# Substitutions in a minibinder against a Caballeronia periplasmic protein

The target is a periplasmic protein from Caballeronia.

Target sequence: MKVPVPEPHISTDKQALSFAIDWRGESVTCVVTRGCLEVFFWLPPDADDSRLVSVFRDGFARIEAVARRKLRAQPTSQVRLTEGDFSNG

Starting binder: SFEEIGKEFSKIFKVLSGIQVGLRSAHKKLEKMGLEGSEVYKAVEALQALDQKIWNIYEVALEEFEELDAQ

The predicted pose of the binder on its target:
């Protein structure tokens, strides 16, 4: 059963997106940086908010999987995803 | 064995990462040459779209494998 892609919140400086995922019955706040989307998700430089959300939605399966892997290694109520999280296998 | 399968996922990760690095480099170089309208630029962008779909599938498959291995 597919979980709908959450609506992300774009930070004031436009350098991060925050969203919530369900992890073992708990809501976990996740942040993914704009840099991650640019380097690993083909976000154009200077993309507007609409394009930023679109890229996030198209890549959400990957973003969620990486977040869940990080949570398995270190359970927390807040997870920040940076470029290193996508460059390591 | 699960260990052997995990090693294959690691090999796949390395290949996919190399493709992504190559696509980023090619895209940037074509833009520096002013070739944004060229057929080769369109092909690179089509490959970037496929790259995204491949990564979504890979990460979901790896997550499924890790879940199975943990049982």
């Amino acid at each position: 059963m597919k979980v709908p892609v959450p609506e992300p919140h774009i930070s004031t400086d436009k350098q991060a997106l925050s969203f919530a995922i369900d992890w073992r019955g708990e809501s976990v706040t996740c942040v993914v940086t704009r840099g991650c989307l640019e380097v690993f998700f083909w976000l154009p430089p200077d993309a507007d908010d609409s394009r930023l959300v679109s890229v996030f939605r198209d890549g959400f399966a990957r973003i969620e999987a990486v977040a869940r892997r990080k949570l398995r290694a270190q359970p927390t109520s807040q997870v920040r995803l940076t470029e290193g999280d996508f460059s390591n296998g | 064995s699960f260990e052997e399968i995990g090693k294959e996922f690691s090999k796949i990760f390395k290949v996919l990462s190399g493709i992504q690095v190559g696509l980023r480099s090619a895209h940037k170089k074509l833009e520096k040459m002013g070739l944004e309208g060229s057929e080769v630029y369109k092909a690179v962008e089509a490959l970037q779209a496929l790259d995204q779909k491949i990564w979504n599938i890979y990460e979901v498959a790896l997550e499924e494998f890790e879940e199975l291995d943990a049982q």

Every structure here, like every gain, loss or tie in binding, is computed rather than measured.

1. Here's the takeaway for E59L: predicted binding deteriorates sharply, so the starting design remains the reference. On the binder's second helix, E59 forms salt bridges with target R62 and R69. With leucine, the binder has no reliable placement on the target. A bulky, oily side chain may fit poorly beside these arginines.

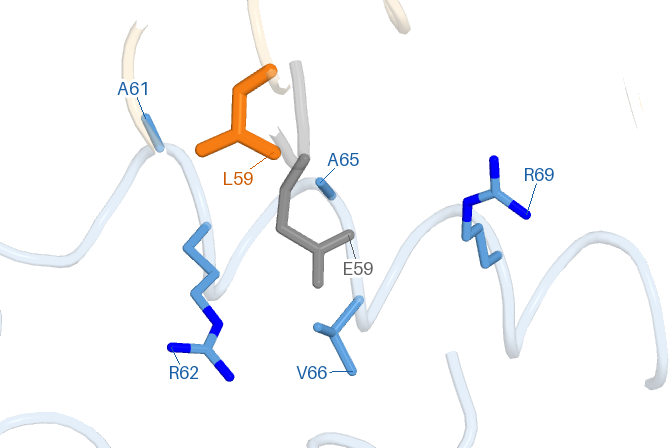
E59L near target R62 and R69, with the old side chain in gray, the new one in orange and target residues in blue. Each close-up shows one of several predicted models, with close polar atoms joined by dashes; some don't hold up in repeat predictions, and the text doesn't count them.

2. The N56S variant is built from the reference, and it is predicted to be the weaker binder. N56, also on the second helix, hydrogen bonds to the backbone of target D58 and R62. The variant's position is uncertain, but serine is probably too short to make both bonds.

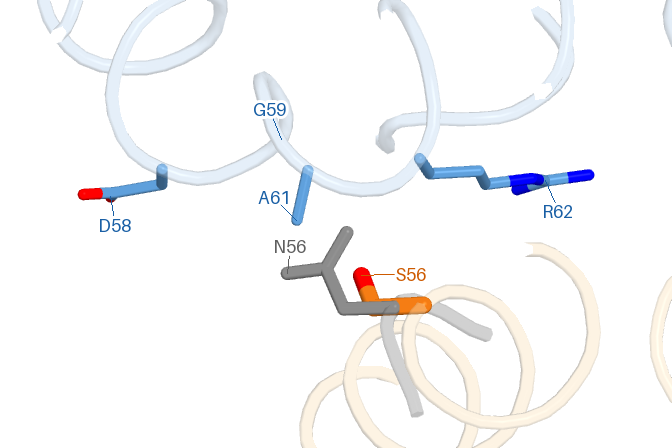
N56S with target D58, G59, A61 and R62.

3. There is reason to expect that L62E makes binding much weaker. Binder L62 rests against target R69. Glutamate could in principle pair with that arginine, yet no convincing complex emerges. Arginine has a hydrocarbon stem as well as a charged tip, and nonpolar packing may be what counts here.

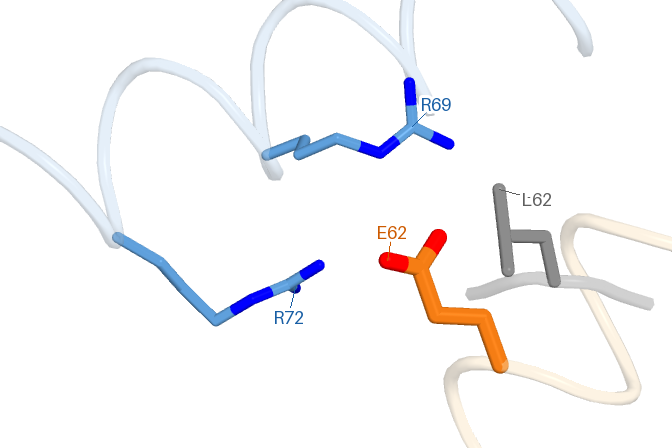
L62E laid onto the reference pose, beside target R69 and R72.

4. For E59D, the takeaway is that predicted binding improves greatly. Aspartate, one carbon shorter, keeps the salt bridge to target R62, gives up the one to R69 and gains contact with V66. Nearby, binder V60 now touches target A61, and binder E63 meets target A65 and R69. The shorter side chain seems to let the helix settle closer. This variant becomes the reference.

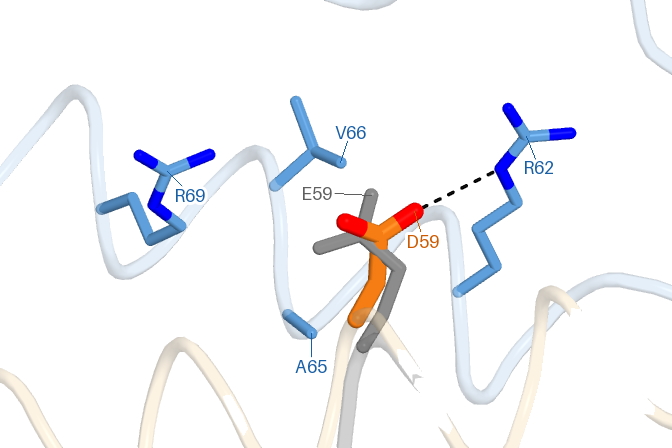
E59D with target R62, A65, V66 and R69.

5. Built from that new reference, V60F is modelled as a much weaker binder. Valine sits against target A61, and with phenylalanine the binder finds no dependable pose. Where two helices meet over an alanine, there is probably little room for an aromatic ring.

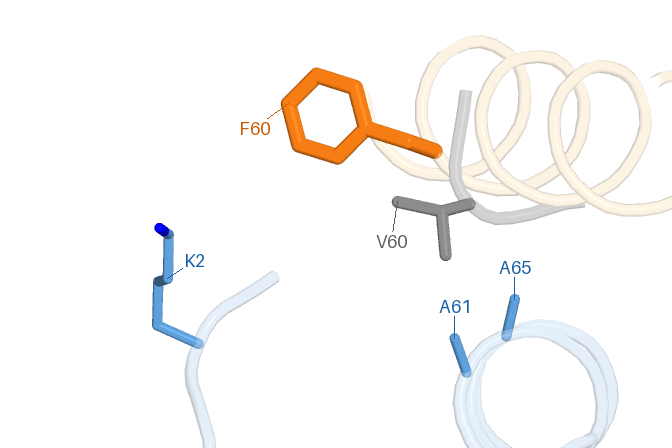
V60F with target K2, A61 and A65.

6. We can expect E64Q to make binding neither stronger nor weaker. Neither side chain at this second-helix position holds a steady contact with the target, which may be why removing the charge matters little. Binder D51 loses its packing against target W42, at no apparent cost. The substitution is not kept.

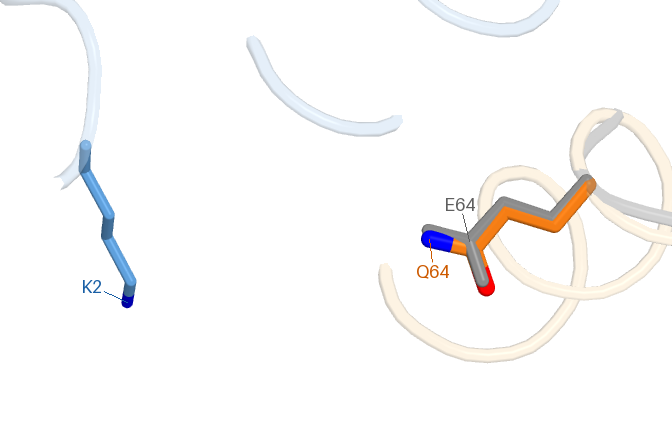
E64Q with target K2.

7. The takeaway for F13L is that computed binding deteriorates. On the binder's first helix, F13 lies across target S87, N88 and G89, while leucine reaches only N88. The broad ring appears to cover this end of the target chain better, and F13 stays.

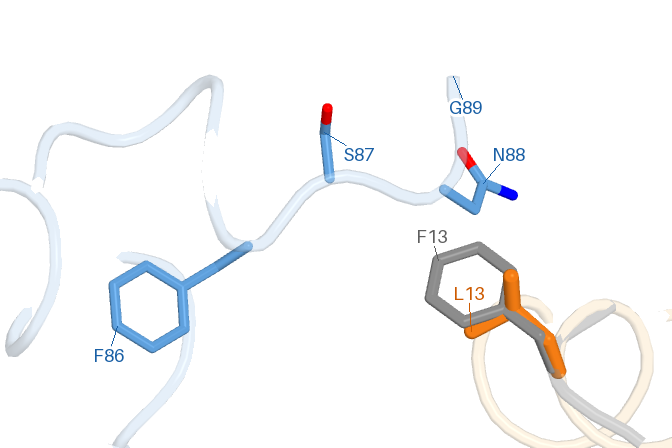
F13L with target F86, S87, N88 and G89.

8. The Q20H variant, made from the reference, is predicted to be the stronger binder. On the first helix, Q20 hydrogen bonds to the backbone of target F40 and touches W42. Histidine bonds to the backbone of target V39 instead and lies against both F40 and W42. A flat, polar ring plausibly suits this mix of backbone and aromatic side chains. The reference now carries Q20H/E59D.

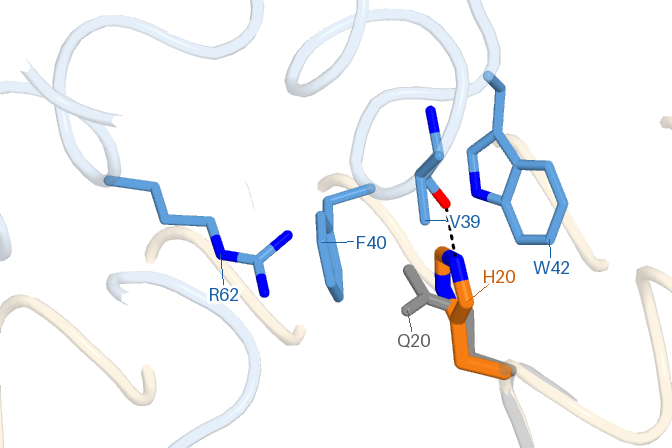
Q20H with target V39, F40 and W42.

9. There is reason to expect that V60I weakens binding greatly. Isoleucine adds just one carbon to the side chain facing target A61, yet the binder can no longer be placed with confidence. Together with V60F, this suggests a tight space that valine already fills.

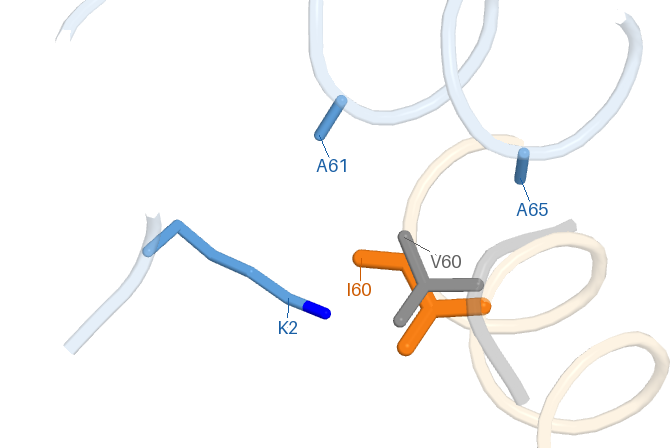
V60I beside target K2, A61 and A65.

10. Here's the takeaway for W55D: predicted binding falls steeply. W55, on the binder's second helix, leans on target R62, and aspartate leaves the complex without a clear arrangement. Tryptophan offers arginine a wide, electron-rich face, which a small negative charge apparently cannot replace.

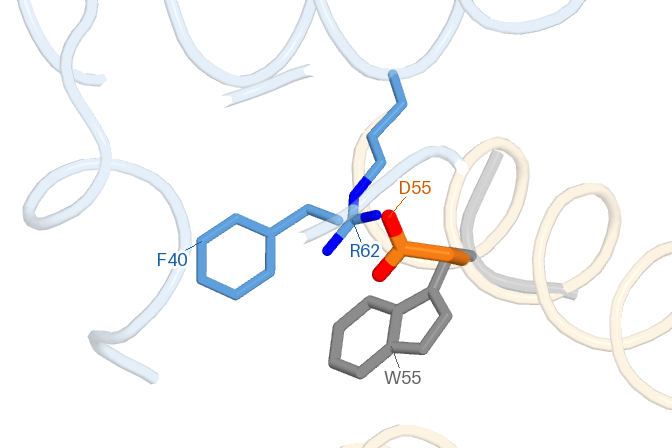
W55D laid onto the reference pose, beside target F40 and R62.

11. The E63W variant comes from the same reference and is predicted to bind about equally well. Tryptophan gives up the salt bridge to target R72 and the contact with A65, and lies against target W23, R68, R69 and R72. Binder E66 shifts its packing from target R69 to R72, while binder E67 loses its salt bridge to target R24 and its packing against R72. Gains and losses may cancel, and E63 stays.

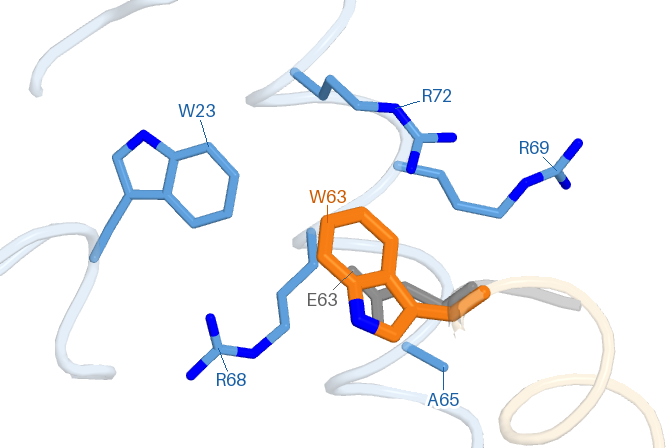
E63W with target W23, R68, R69 and R72.

12. D59Q can be expected to make binding weaker. Glutamine still touches target R62 and V66 and adds A65, but forms no salt bridge. Binder L62 and E63 both lose their packing against target R69, which hints that the longer side chain nudges this stretch of helix away.

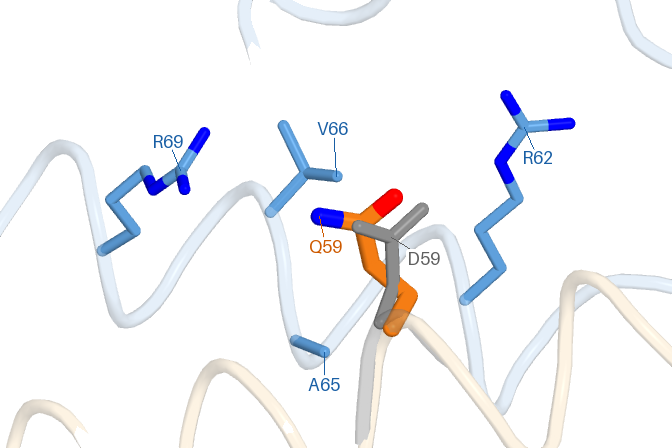
D59Q with target R62, A65, V66 and R69.

13. With Q48Y, the takeaway is a large drop in predicted binding. Q48, on the binder's second helix, meets target W42 through packing and a backbone hydrogen bond. Tyrosine has the same backbone but yields no trustworthy pose, so its rigid ring may be crowding the target's tryptophan.

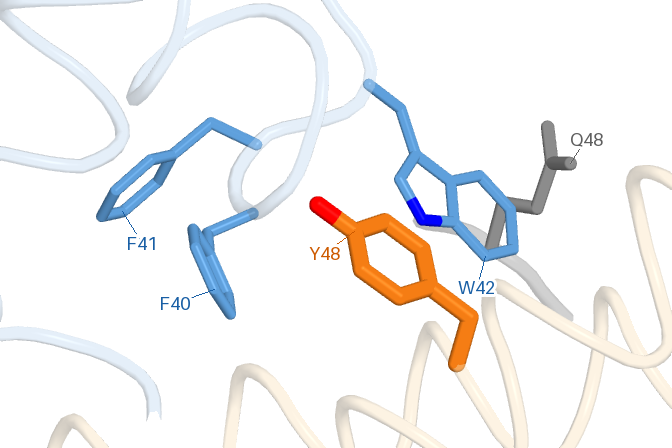
Q48Y with target F40, F41 and W42.

14. Made from the reference, the R24L variant is computed to be the weaker binder. On the binder's first helix, R24 hydrogen bonds to the backbone of target E38 and V39 and touches W42. Leucine keeps only the W42 contact, so the lost hydrogen bonds are the likely cost.

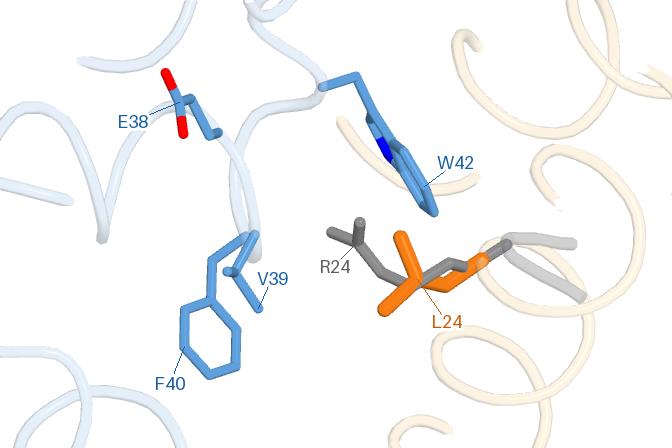
Binder R24L with target E38, V39 and W42.

15. There is reason to expect much weaker binding from Q52E. In the reference, binder Q52 only grazes target F41, W42, D58 and G59, so its contacts alone don't explain so large an effect. The variant has no well-defined pose, but repulsion between the new glutamate and target D58 is one possibility.

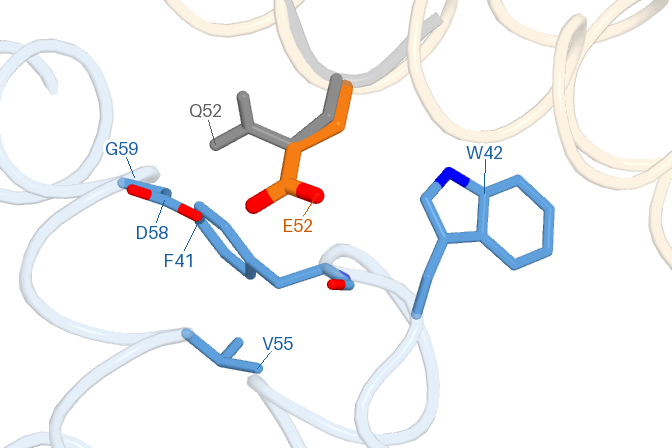
Q52E laid onto the reference pose, near target F41, W42, D58 and G59.

16. Here's the takeaway for D59E, which restores the starting residue: predicted binding deteriorates sharply. Glutamate still touches target R62 and V66, but the R62 salt bridge disappears, and binder E63 loses contact with target R69. Since the charge is unchanged, the extra length is the probable cause.

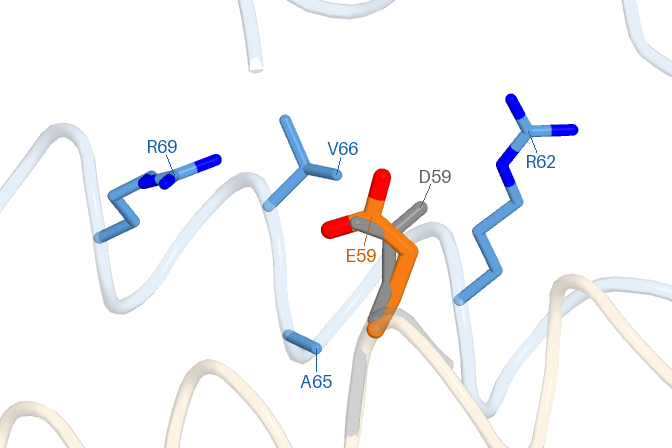
D59E beside target R62, A65, V66 and R69.

17. The E63D variant is built from the reference, and it is modelled as the stronger binder. Aspartate keeps the packing against target A65, R68 and R69 and the salt bridge to R72, and adds a bridge to R68. Binder E67 stops packing against target R72. The shorter acid seems better placed between the arginines, and E63D joins the reference.

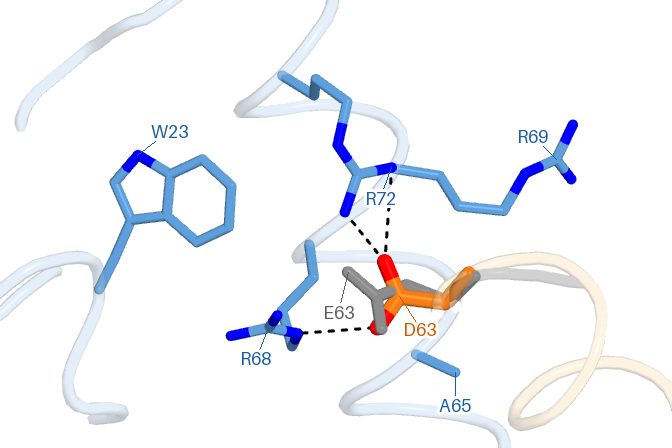
E63D with target A65, R68, R69 and R72.

18. We can expect D59A to leave binding about the same. Alanine touches target R62 but loses the salt bridge and the V66 contact. Binder L62 and D63 lose their packing against target R69, while binder E67 gains a salt bridge to target R68, which may compensate. The tie suggests that small size matters more than charge at binder position 59. The reference keeps its aspartate.

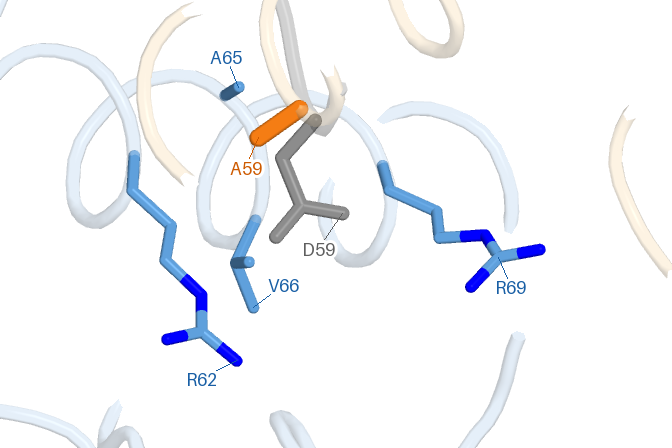
D59A near target R62, A65, V66 and R69.

The best design overall is Q20H/E59D/E63D. Its interface is modelled with confidence, and it is predicted to bind far better than the starting design.

Final binder: SFEEIGKEFSKIFKVLSGIHVGLRSAHKKLEKMGLEGSEVYKAVEALQALDQKIWNIYDVALDEFEELDAQ

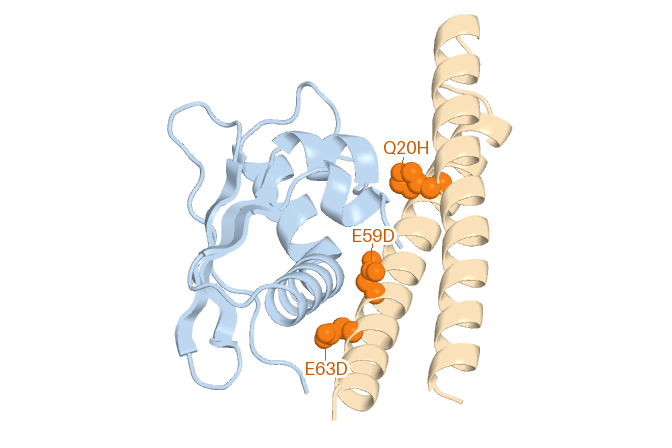
The final complex, with the target in pale blue, the binder in pale orange and the side chains that differ from the start as orange spheres.

So what does this target want? Around target V39, F40 and W42, the predictions favor side chains that both pack and hydrogen bond, as binder H20 and R24 do. Binder L23, Q48 and D51 complete the surroundings of target W42, and binder F13 lays an aromatic ring over the end of the target chain.

Along the target's arginine-rich helix, the predictions favor a close fit: a short residue such as aspartate or alanine at binder position 59, valine at 60, and N56 to reach the target backbone. Binder W55 and L62 provide aromatic and aliphatic packing against target R62 and R69. Acids suit the far end, where binder D63 pairs with target R68 and R72, and binder E66 and E67 add further salt bridges.

The predictions disfavor bulkier residues at binder positions 59 and 60, tyrosine at 48, and leucine at 13 or 24. They also argue against adding acids simply because the target is rich in arginine: at binder positions 52, 55 and 62, doing so sharply lowers expected binding.